# Minibinder mutations against a bacterial DUF3570 domain-containing protein

Target sequence: MQSNWVLALRYVDTELERPRWRTTANYRVIPTLQLGLEYNPVAGEVGALATWFVLTETERRPALFLGTSSDRIGSPKGTQSYYLTAAKYLPLVHTSPYVSLNYSEWDNGWNVPIGANVELGGGVSVQPMYDGHRTHLLATYATNRLSFTLIWAWLERAGVAMSFGF

Starting minibinder: MSEEEIDDVKAQLYAAQRIKSGRLAVPAPSGGPHEGMEAYYDFARSQFKDPKDVDEKIKLYEELLAQQ

This is the structural model for those sequences.
Amino acid sequence: MQSNWVLALRYVDTELERPRWRTTANYRVIPTLQLGLEYNPVAGEVGALATWFVLTETERRPALFLGTSSDRIGSPKGTQSYYLTAAKYLPLVHTSPYVSLNYSEWDNGWNVPIGANVELGGGVSVQPMYDGHRTHLLATYATNRLSFTLIWAWLERAGVAMSFGF
Amino acid sequence: MSEEEIDDVKAQLYAAQRIKSGRLAVPAPSGGPHEGMEAYYDFARSQFKDPKDVDEKIKLYEELLAQQ
């Protein structure tokens, strides 16, 4: 079954309105371009998503991509992030580190997010993530079309997410 | 093949090998700067959604690169 769509739902146990619930719909227009929408129902906000791969990853070459999303978890309504990210899978350690140069509307300035996806096997992975200010830890179980993610936002608050590709 | 075409074949071969390895895990998107990471992690699956094609594509791409 072919799928170019990914739908996702995220919940974070927080009093903050924007991050409490987040839904996204992303469409892969071509392999190097994904466009989408975000809806934050508690904040009553719709936002734009886009990611464009300037370079695709090969064995020797990192991926380089740019895009936009809502700003980091906890950001105020209406603030957007614009990122340029390099990422590479390191097969010896089954880990995909990344580093981003990110313009944050919340900061009215730049920051440098850093993180990784550490693959443990069997569809299980963990994702330490520094968003330019705070650290989050995520753990994911994924199948071919579904994923479930446990979130430890700001190392303080629990969350969950799920996604479905079709 | 041009250099761009060679690079594209290398990228496709790498994606196919990642799917075949069985170790690929794609997290749900988390927003902010991480949003593009979901698209990156899912890149290989977006290419090869029918696993029956993966072995055939690997063989084809390896043969194409060997001729260069």
């Amino acid at each position: 079954m072919q799928s170019n769509w990914v739908l996702a739902l995220r919940y974070v146990d927080t009093e903050l309105e924007r991050p409490r619930w987040r839904t996204t719909a992303n469409y892969r227009v071509i392999p190097t371009l994904q466009l989408g929408l975000e809806y934050n129902p508690v904040a009553g906000e719709v936002g734009a998503l886009a990611t464009w791969f300037v370079l695709t990853e090969t064995e020797r070459r990192p991926a380089l991509f740019l895009g936009t999303s809502s700003d980091r978890i906890g950001s105020p309504k209406g603030t957007q992030s614009y990122y340029l990210t390099a990422a590479k899978y390191l097969p010896l350690v089954h880990t995909s580190p990344y580093v981003s140069l990110n313009y944050s509307e919340w900061d009215n300035g730049w920051n440098v997010p850093i993180g990784a996806n550490v693959e443990l096997g069997g569809g299980v992975s963990v994702q330490p993530m520094y968003d330019g200010h705070r650290t989050h830890l995520l753990a994911t179980y994924a199948t071919n079309r579904l994923s479930f993610t446990l979130i430890w936002a700001w190392l303080e608050r629990a969350g969950v997410a799920m996604s479905f590709g079709f | 093949m041009s250099e761009e075409e060679i690079d594209d074949v290398k990228a496709q071969l790498y994606a196919a090998q990642r799917i075949k390895s069985g170790r690929l895990a794609v997290p749900a998107p988390s927003g902010g700067p991480h949003e593009g990471m979901e698209a990156y992690y899912d890149f290989a699956r977006s290419q090869f959604k029918d696993p029956k094609d993966v072995d055939e594509k690997i063989k084809l791409y390896e043969e194409l690169l060997a001729q260069q």

All structures and outcomes were computed rather than measured, with each effect judged by comparing predicted interfaces.

## The helices

Engineered into the starting design, the Gly36Gln mutation was predicted to loosen binding greatly. Binder Gly36, in helix 2, had made a backbone hydrogen bond to target Tyr83, and the mutant could not be placed on the target with confidence. Glycine lets a helix approach a surface closely, so there may have been no room for glutamine.

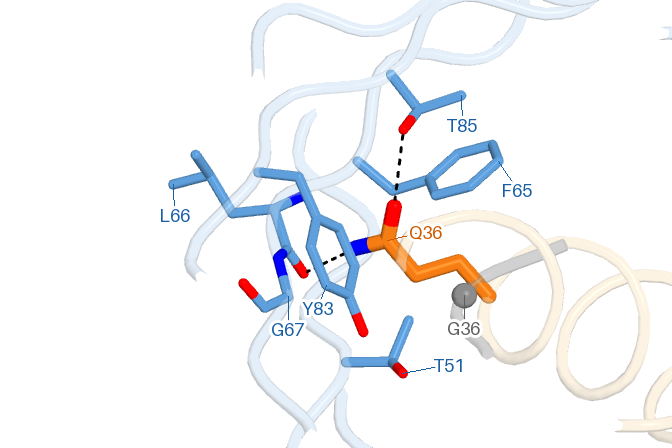
Gly36Gln near target Phe65, Tyr83 and Thr85, with the old residue in gray, the new one in orange and the target's residues in blue. Each close-up shows one of several predicted models, with close polar atoms joined by dashes; the text follows the consensus of the predictions, so the two can differ.

Tyr14Phe in helix 1 likely made a better binder than the starting design. Both rings lay against target Glu57, Thr58, Glu59 and Tyr89, and binder Tyr41 gained a contact with target Ser96. The hydroxyl had formed no hydrogen bond to the target, so removing it may have made the ring easier to bury. This mutant became the current lead.

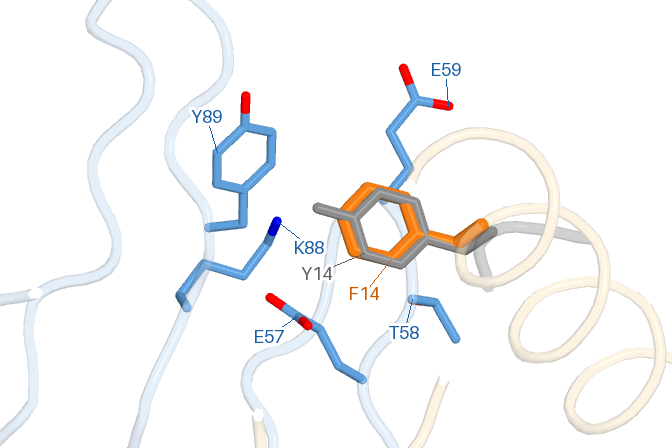
Tyr14Phe beside target Glu57, Thr58, Glu59 and Tyr89.

The complex with a binder bearing Gly36Gln, now on the Phe14 background, was likely far looser than with the current lead. Once again, replacing the glycine whose backbone bonded to target Tyr83 left no reliable binding mode.

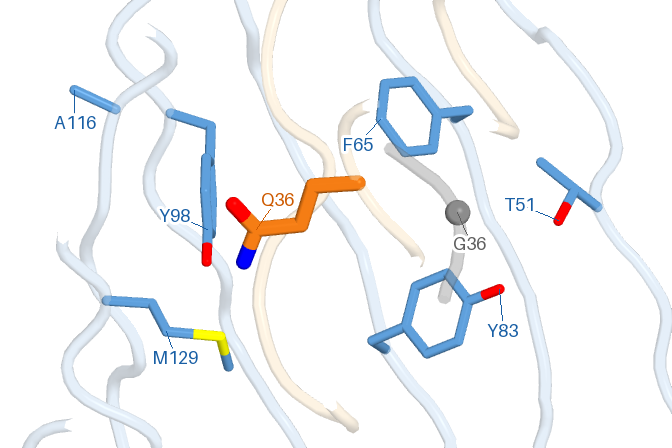
Gly36Gln laid onto the earlier design's pose, near target Phe65, Tyr83 and Tyr98.

The Pro51Leu variant was expected to bind less tightly than the current lead. The proline, in helix 3, had no consistent contact with the target. Leucine reached target Met1, but binder Lys49 lost its packing against target Gln2. A contact with a probably mobile chain end may have been worth less than the rigidity that proline supplied.

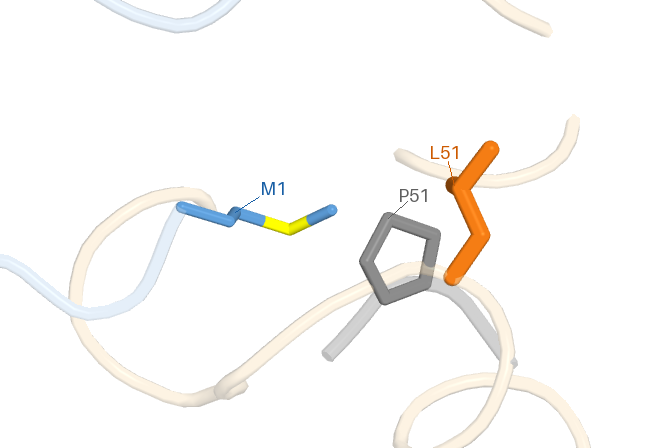
Pro51Leu beside target Met1.

Introduced into the current lead, Arg18Val was predicted to weaken binding severely. This helix 1 arginine had rested against target Tyr89 and formed a salt bridge with target Glu119, whereas the mutant had no dependable placement. Valine is short and uncharged, and presumably could fill neither role.

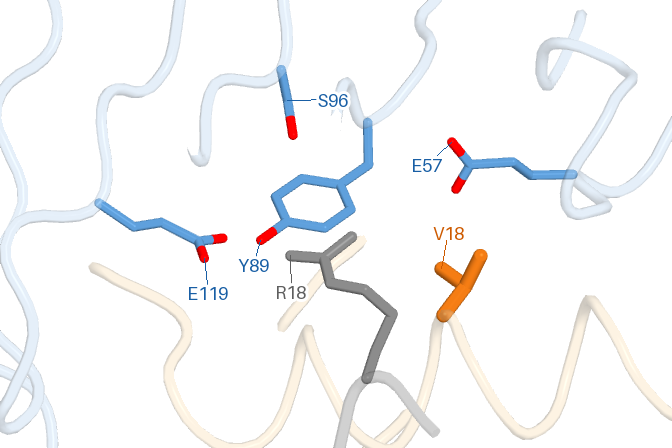
Arg18Val laid onto the earlier design's pose, with target Tyr89 and Glu119.

Ala11Leu, also in helix 1, likely gave a much poorer binder than the current lead. Alanine had only grazed the target loop from Thr56 to Thr58, and leucine made no firmer contact. Binder Asp7 lost its salt bridge to target Arg61, and binder Lys10 and Phe14 both came away from target Thr58. The larger side chain may have wedged the helix off this loop.

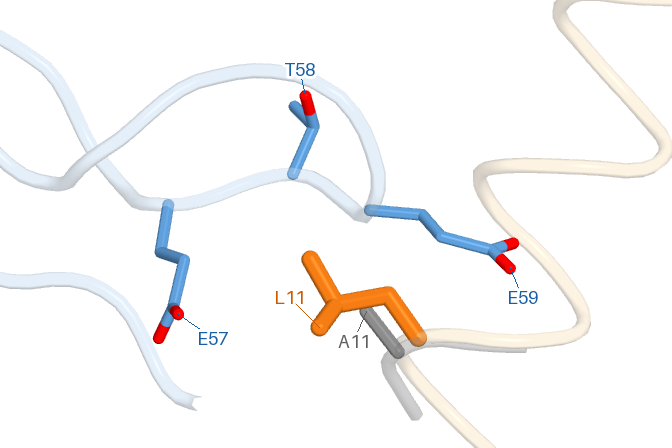
Ala11Leu near target Glu57, Thr58 and Glu59, with the old binder laid onto the new pose.

With Tyr40Phe in helix 2, the complex was likely far looser than with the current lead. The ring stayed among target Phe53, Glu57, Ala63, Phe65 and Ala87 and even added Lys88, but the hydrogen bonds to target Glu57 and the backbone of Tyr89 disappeared. Unlike the hydroxyl of binder Tyr14, this one had polar partners, which probably explains why the same substitution had opposite effects at the two sites.

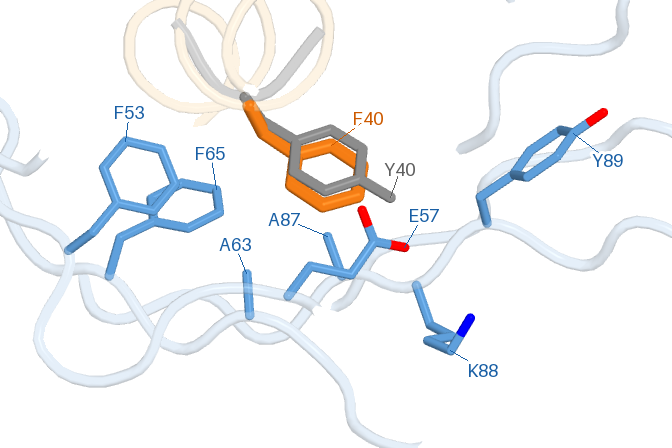
Tyr40Phe among target Phe53, Glu57, Phe65, Ala87 and Tyr89.

## The long loop and the start of helix 2

The Ala28His variant was expected to bind less tightly than the current lead. In the loop joining helices 1 and 2, alanine had sat against target Thr149. Histidine instead contacted target Ala8, Arg10 and Ala161, while binder Pro29 lost its contact with Ala8. The bulkier ring appeared to find new partners at the expense of the loop's existing fit.

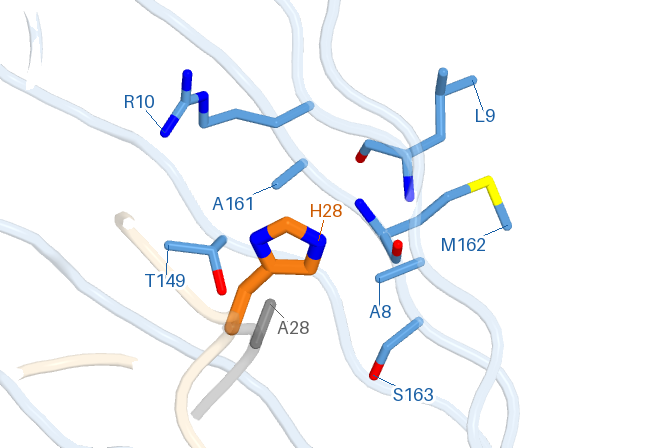
Ala28His with target Ala8, Arg10, Thr149 and Ala161.

Built into the loop of the current lead, Arg23Lys loosened the modelled binding. Lysine still lay against target His94 but lacked arginine's hydrogen bonds to that residue and to the backbone of target Glu119. Elsewhere, binder Arg45 gained a contact with target Gly165, and binder Tyr41 lost one with target Ser96. Since the charge was unchanged, the site seemed to prefer the reach and multiple hydrogen-bond donors of arginine.

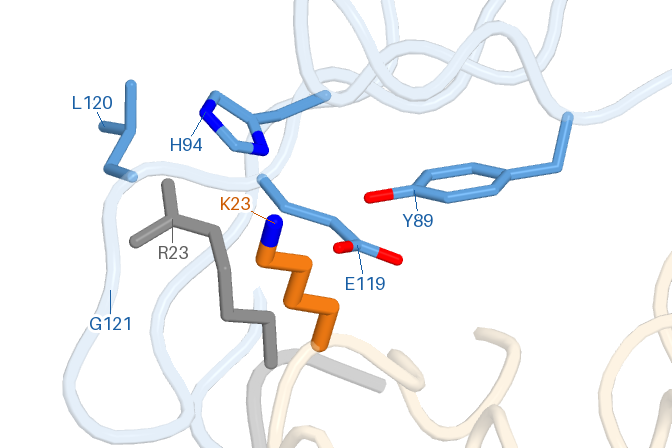
Arg23Lys near target His94, Glu119 and Gly121.

Glu38Gln in helix 2 likely produced a better binder than the current lead. Glutamate had hydrogen-bonded to target Gln34, whereas glutamine merely brushed target Val6, so the contacts did not explain the gain. One possibility is that a neutral amide cost less to shield from water. The current lead now carried Tyr14Phe/Glu38Gln.

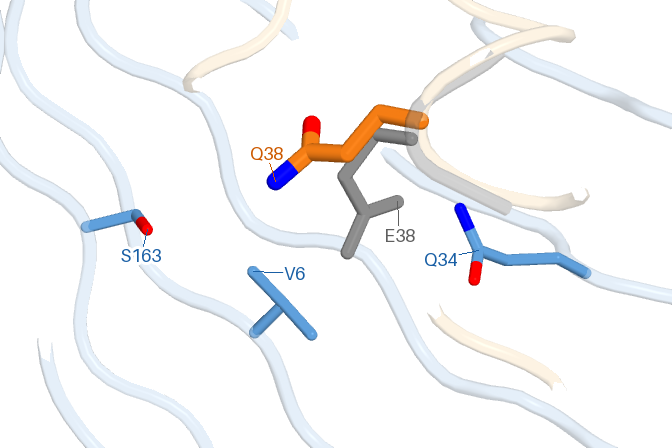
Glu38Gln with target Val6, Gln34 and Ser163.

The complex formed with Pro29Asp in the binder's loop was likely tighter than with the current lead. Proline had touched target Ala8, while aspartate lay against target Arg10 and formed salt bridges with both Arg10 and Arg22. The loop also resettled: binder Ala25 gained contact with target Gly123, and binder Ala28 with target Ser147 and Ala161, while binder Ser30 and Gly32 lost their backbone hydrogen bonds to the target. Pairing a carboxylate with two arginines plausibly outweighed those losses. The current lead became Tyr14Phe/Pro29Asp/Glu38Gln.

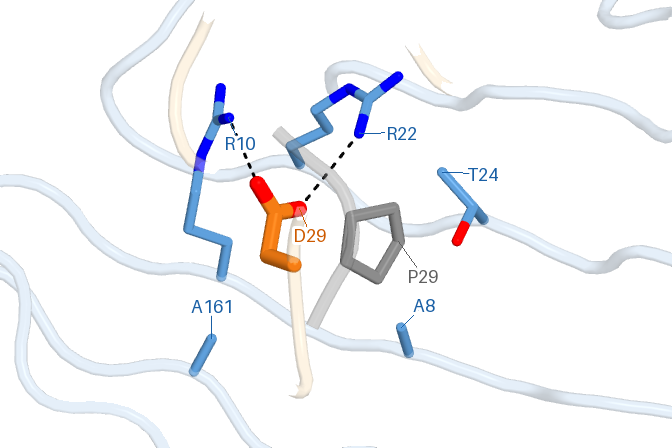
Pro29Asp near target Ala8, Arg10 and Arg22.

The Gly22Ser variant was expected to bind far less tightly than the current lead. This loop glycine had skimmed target Gly122 and Gly123, whereas serine lightly touched target Glu119 and the binder shifted position. Binder Arg23 lost its hold on target His94, Glu119 and Gly121, and new contacts from binder Ser30 and Gly32 apparently did not compensate. The loop may have needed a backbone shape or a close approach that glycine most easily allows.

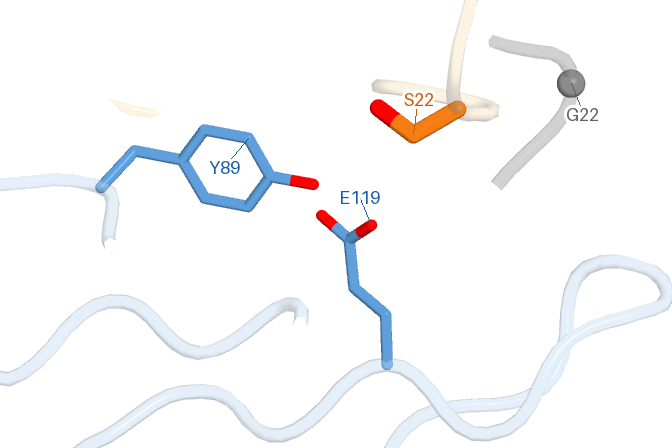
Gly22Ser with target Tyr89 and Glu119.

Engineered into the current lead with its three substitutions, Gly36Gln was predicted to loosen binding sharply. The glycine backbone had still been bonded to target Tyr83, and the mutant again lacked a credible docked position. The same result on three backgrounds suggested a local lack of space.

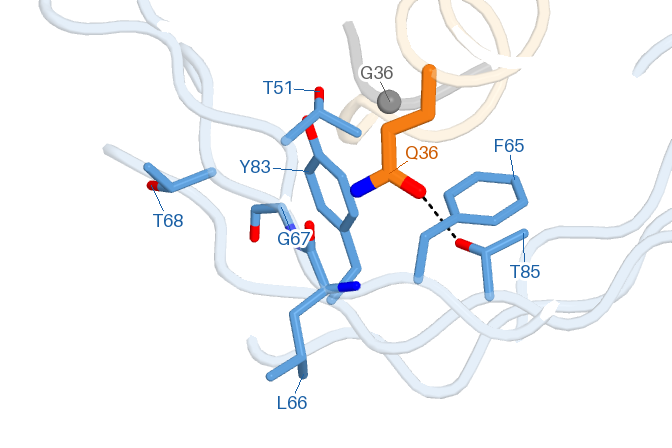
Gly36Gln among target Thr51, Phe65, Gly67 and Tyr83.

Gln38Glu, a return to the starting residue in helix 2, likely made a poorer binder than the current lead. Glutamine had no persistent target contact, and glutamate only grazed target Val6 and Ser163. Binder His34 and Glu35 gained contacts, but binder Asp29 lost its salt bridge to target Arg10, and binder Arg23 left target Gly121. This agreed with the earlier preference for a neutral residue here, although the effect may have been indirect.

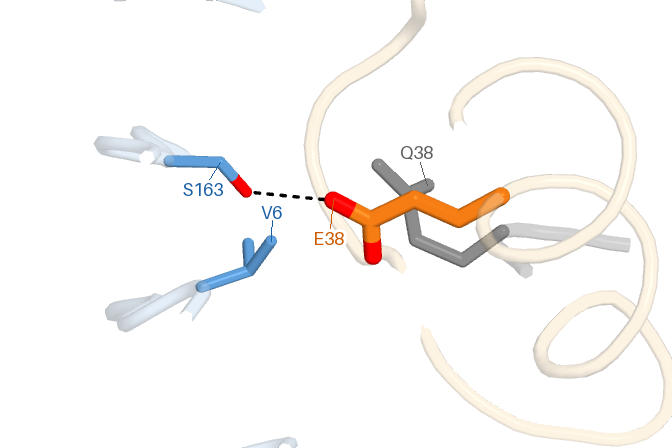
Gln38Glu near target Val6 and Ser163.

## The loop along the target's strands

The complex with a binder bearing Ala25Lys was likely much looser than with the current lead. Alanine had nestled against target Gly123, Val124 and Ser125, with its backbone hydrogen-bonded to target Asn117 and Glu119. Lysine instead reached target Ala142 and Thr143 and bonded to Asn144. Binder Arg23, Pro27 and Ala28 lost packing contacts while Asp29 and Ser30 gained hydrogen bonds, suggesting that the long side chain did not fit and rearranged the loop.

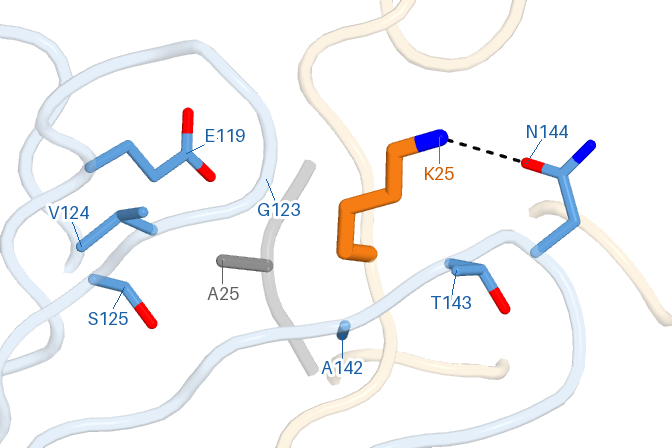
Ala25Lys with target Gly123, Val124, Ser125, Ala142 and Asn144.

The Val26Pro variant was expected to bind much more weakly than the current lead. Valine's backbone hydrogen bond to target Ser147 gave way to a contact between proline and target Ala142. Despite gains farther along the loop, binder Ala25 lost its bond to target Glu119, and binder Ala28 its packing against Ser147. Proline has no backbone NH and restricts the chain's shape, and either property could have disturbed this stretch.

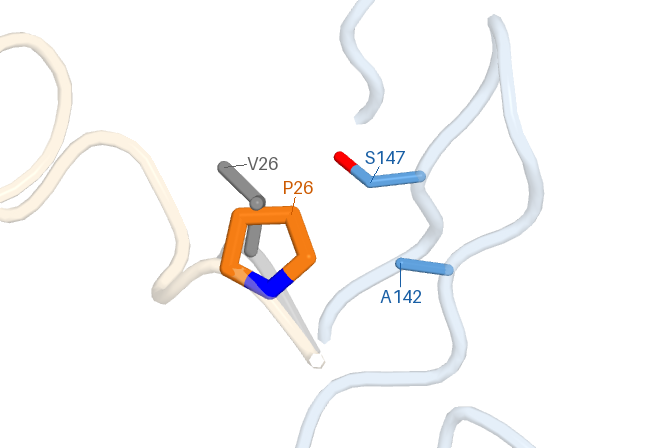
Val26Pro beside target Ala142 and Ser147.

Placed in the current lead, His34Gln greatly weakened the computed binding. At the end of the loop, histidine had lain against target Tyr83 and Thr85 and hydrogen-bonded to Thr85 and Ser100. Glutamine kept none of these and contacted target Met129 instead. Binder Gly32 and Glu35 picked up contacts with target Ser69, but binder Arg23, Ala25 and Asp29 each lost some of their grip. A flexible amide apparently could not replace a ring that both packed and bonded.

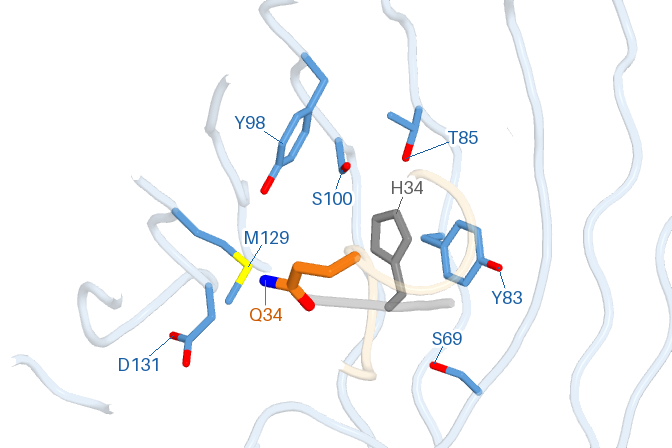
His34Gln among target Tyr83, Thr85, Ser100 and Met129.

Ala25Gly in the loop likely yielded a far poorer binder than the current lead. Glycine kept the backbone bond to target Glu119 but lost the one to Asn117, along with the packing on target Gly123 through Ser125. Binder Val26 and Ala28 also lost their backbone bonds to target Ser147 and Thr149, though binder Gly32 and His34 formed new bonds. Together with the lysine result, this suggested that a methyl group was about the size needed to fill the site and steady the loop.

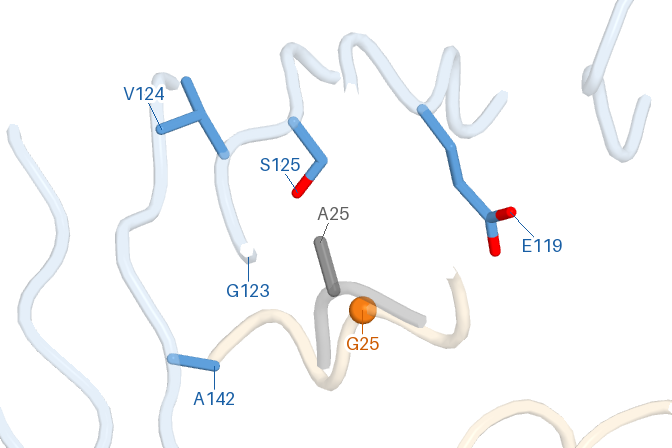
Ala25Gly near target Glu119, Gly123, Val124 and Ser125.

With Val26Ile in the binder, the complex was likely far looser than with the current lead. The backbone bond to target Ser147 survived, so the residue's own contacts did not explain the drop. Binder Arg23, Ala25 and Arg45 lost interactions with target Gly121, Glu119 and Ser147, respectively, while binder His34 and Lys49 gained others. Even a little extra bulk may have displaced the loop.

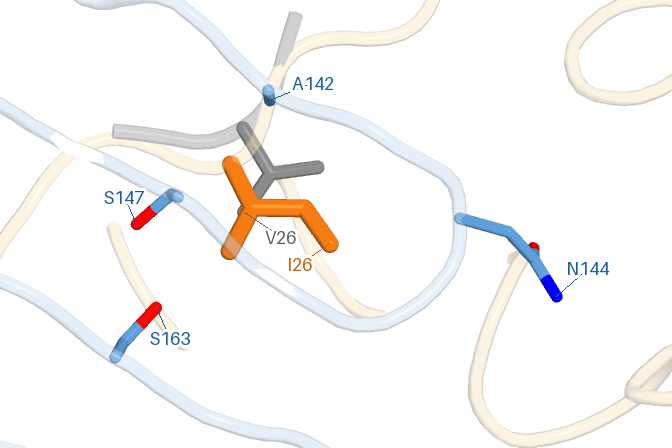
Val26Ile with target Ala142, Asn144 and Ser147.

## The whole interface

The best design overall was Tyr14Phe/Pro29Asp/Glu38Gln. Its interface was modelled with confidence, and it was predicted to bind far better than the starting design.

Final sequence: MSEEEIDDVKAQLFAAQRIKSGRLAVPADSGGPHEGMQAYYDFARSQFKDPKDVDEKIKLYEELLAQQ

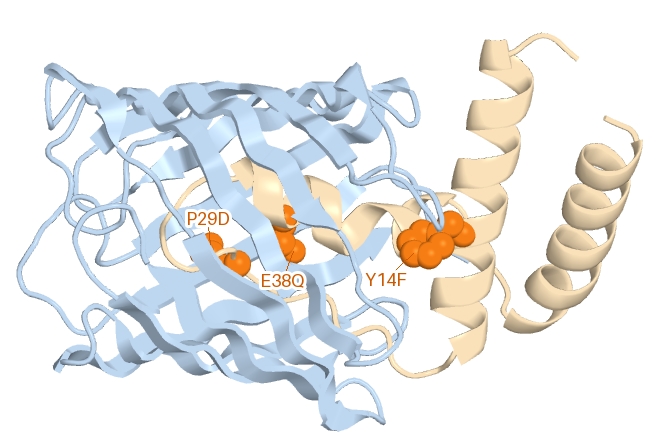
The final complex, with the target in pale blue, the binder in pale orange and the side chains changed by Tyr14Phe/Pro29Asp/Glu38Gln as orange spheres.

On binder helix 1, the predictions favored phenylalanine at 14 against target Glu57 to Glu59 and Tyr89, arginine at 18 to pair with target Glu119, and a small residue at 11. On helix 2, they favored glycine at 36 beside target Tyr83, neutral glutamine over glutamate at 38, and tyrosine at 40, with its ring packed and its hydroxyl bonded.

In the binder's loop, they favored glycine at 22, arginine at 23 by target His94, alanine at 25 and 28, and valine at 26, a combination that kept the backbone bonded to the target's strands. They also favored aspartate at 29 facing target Arg10 and Arg22, and histidine at 34 bonding to target Thr85 and Ser100. In helix 3, proline was preferred to leucine at 51.

The predictions argued against adding bulk at binder positions 11, 22, 25, 26, 28 and 36, putting proline at 26, or trimming position 25 to glycine. They also disfavored seemingly conservative swaps that removed hydrogen bonds at 23, 34 and 40. The predicted gains came from placing a charge opposite complementary charges, and from removing a hydroxyl or a charge that appeared to contribute little.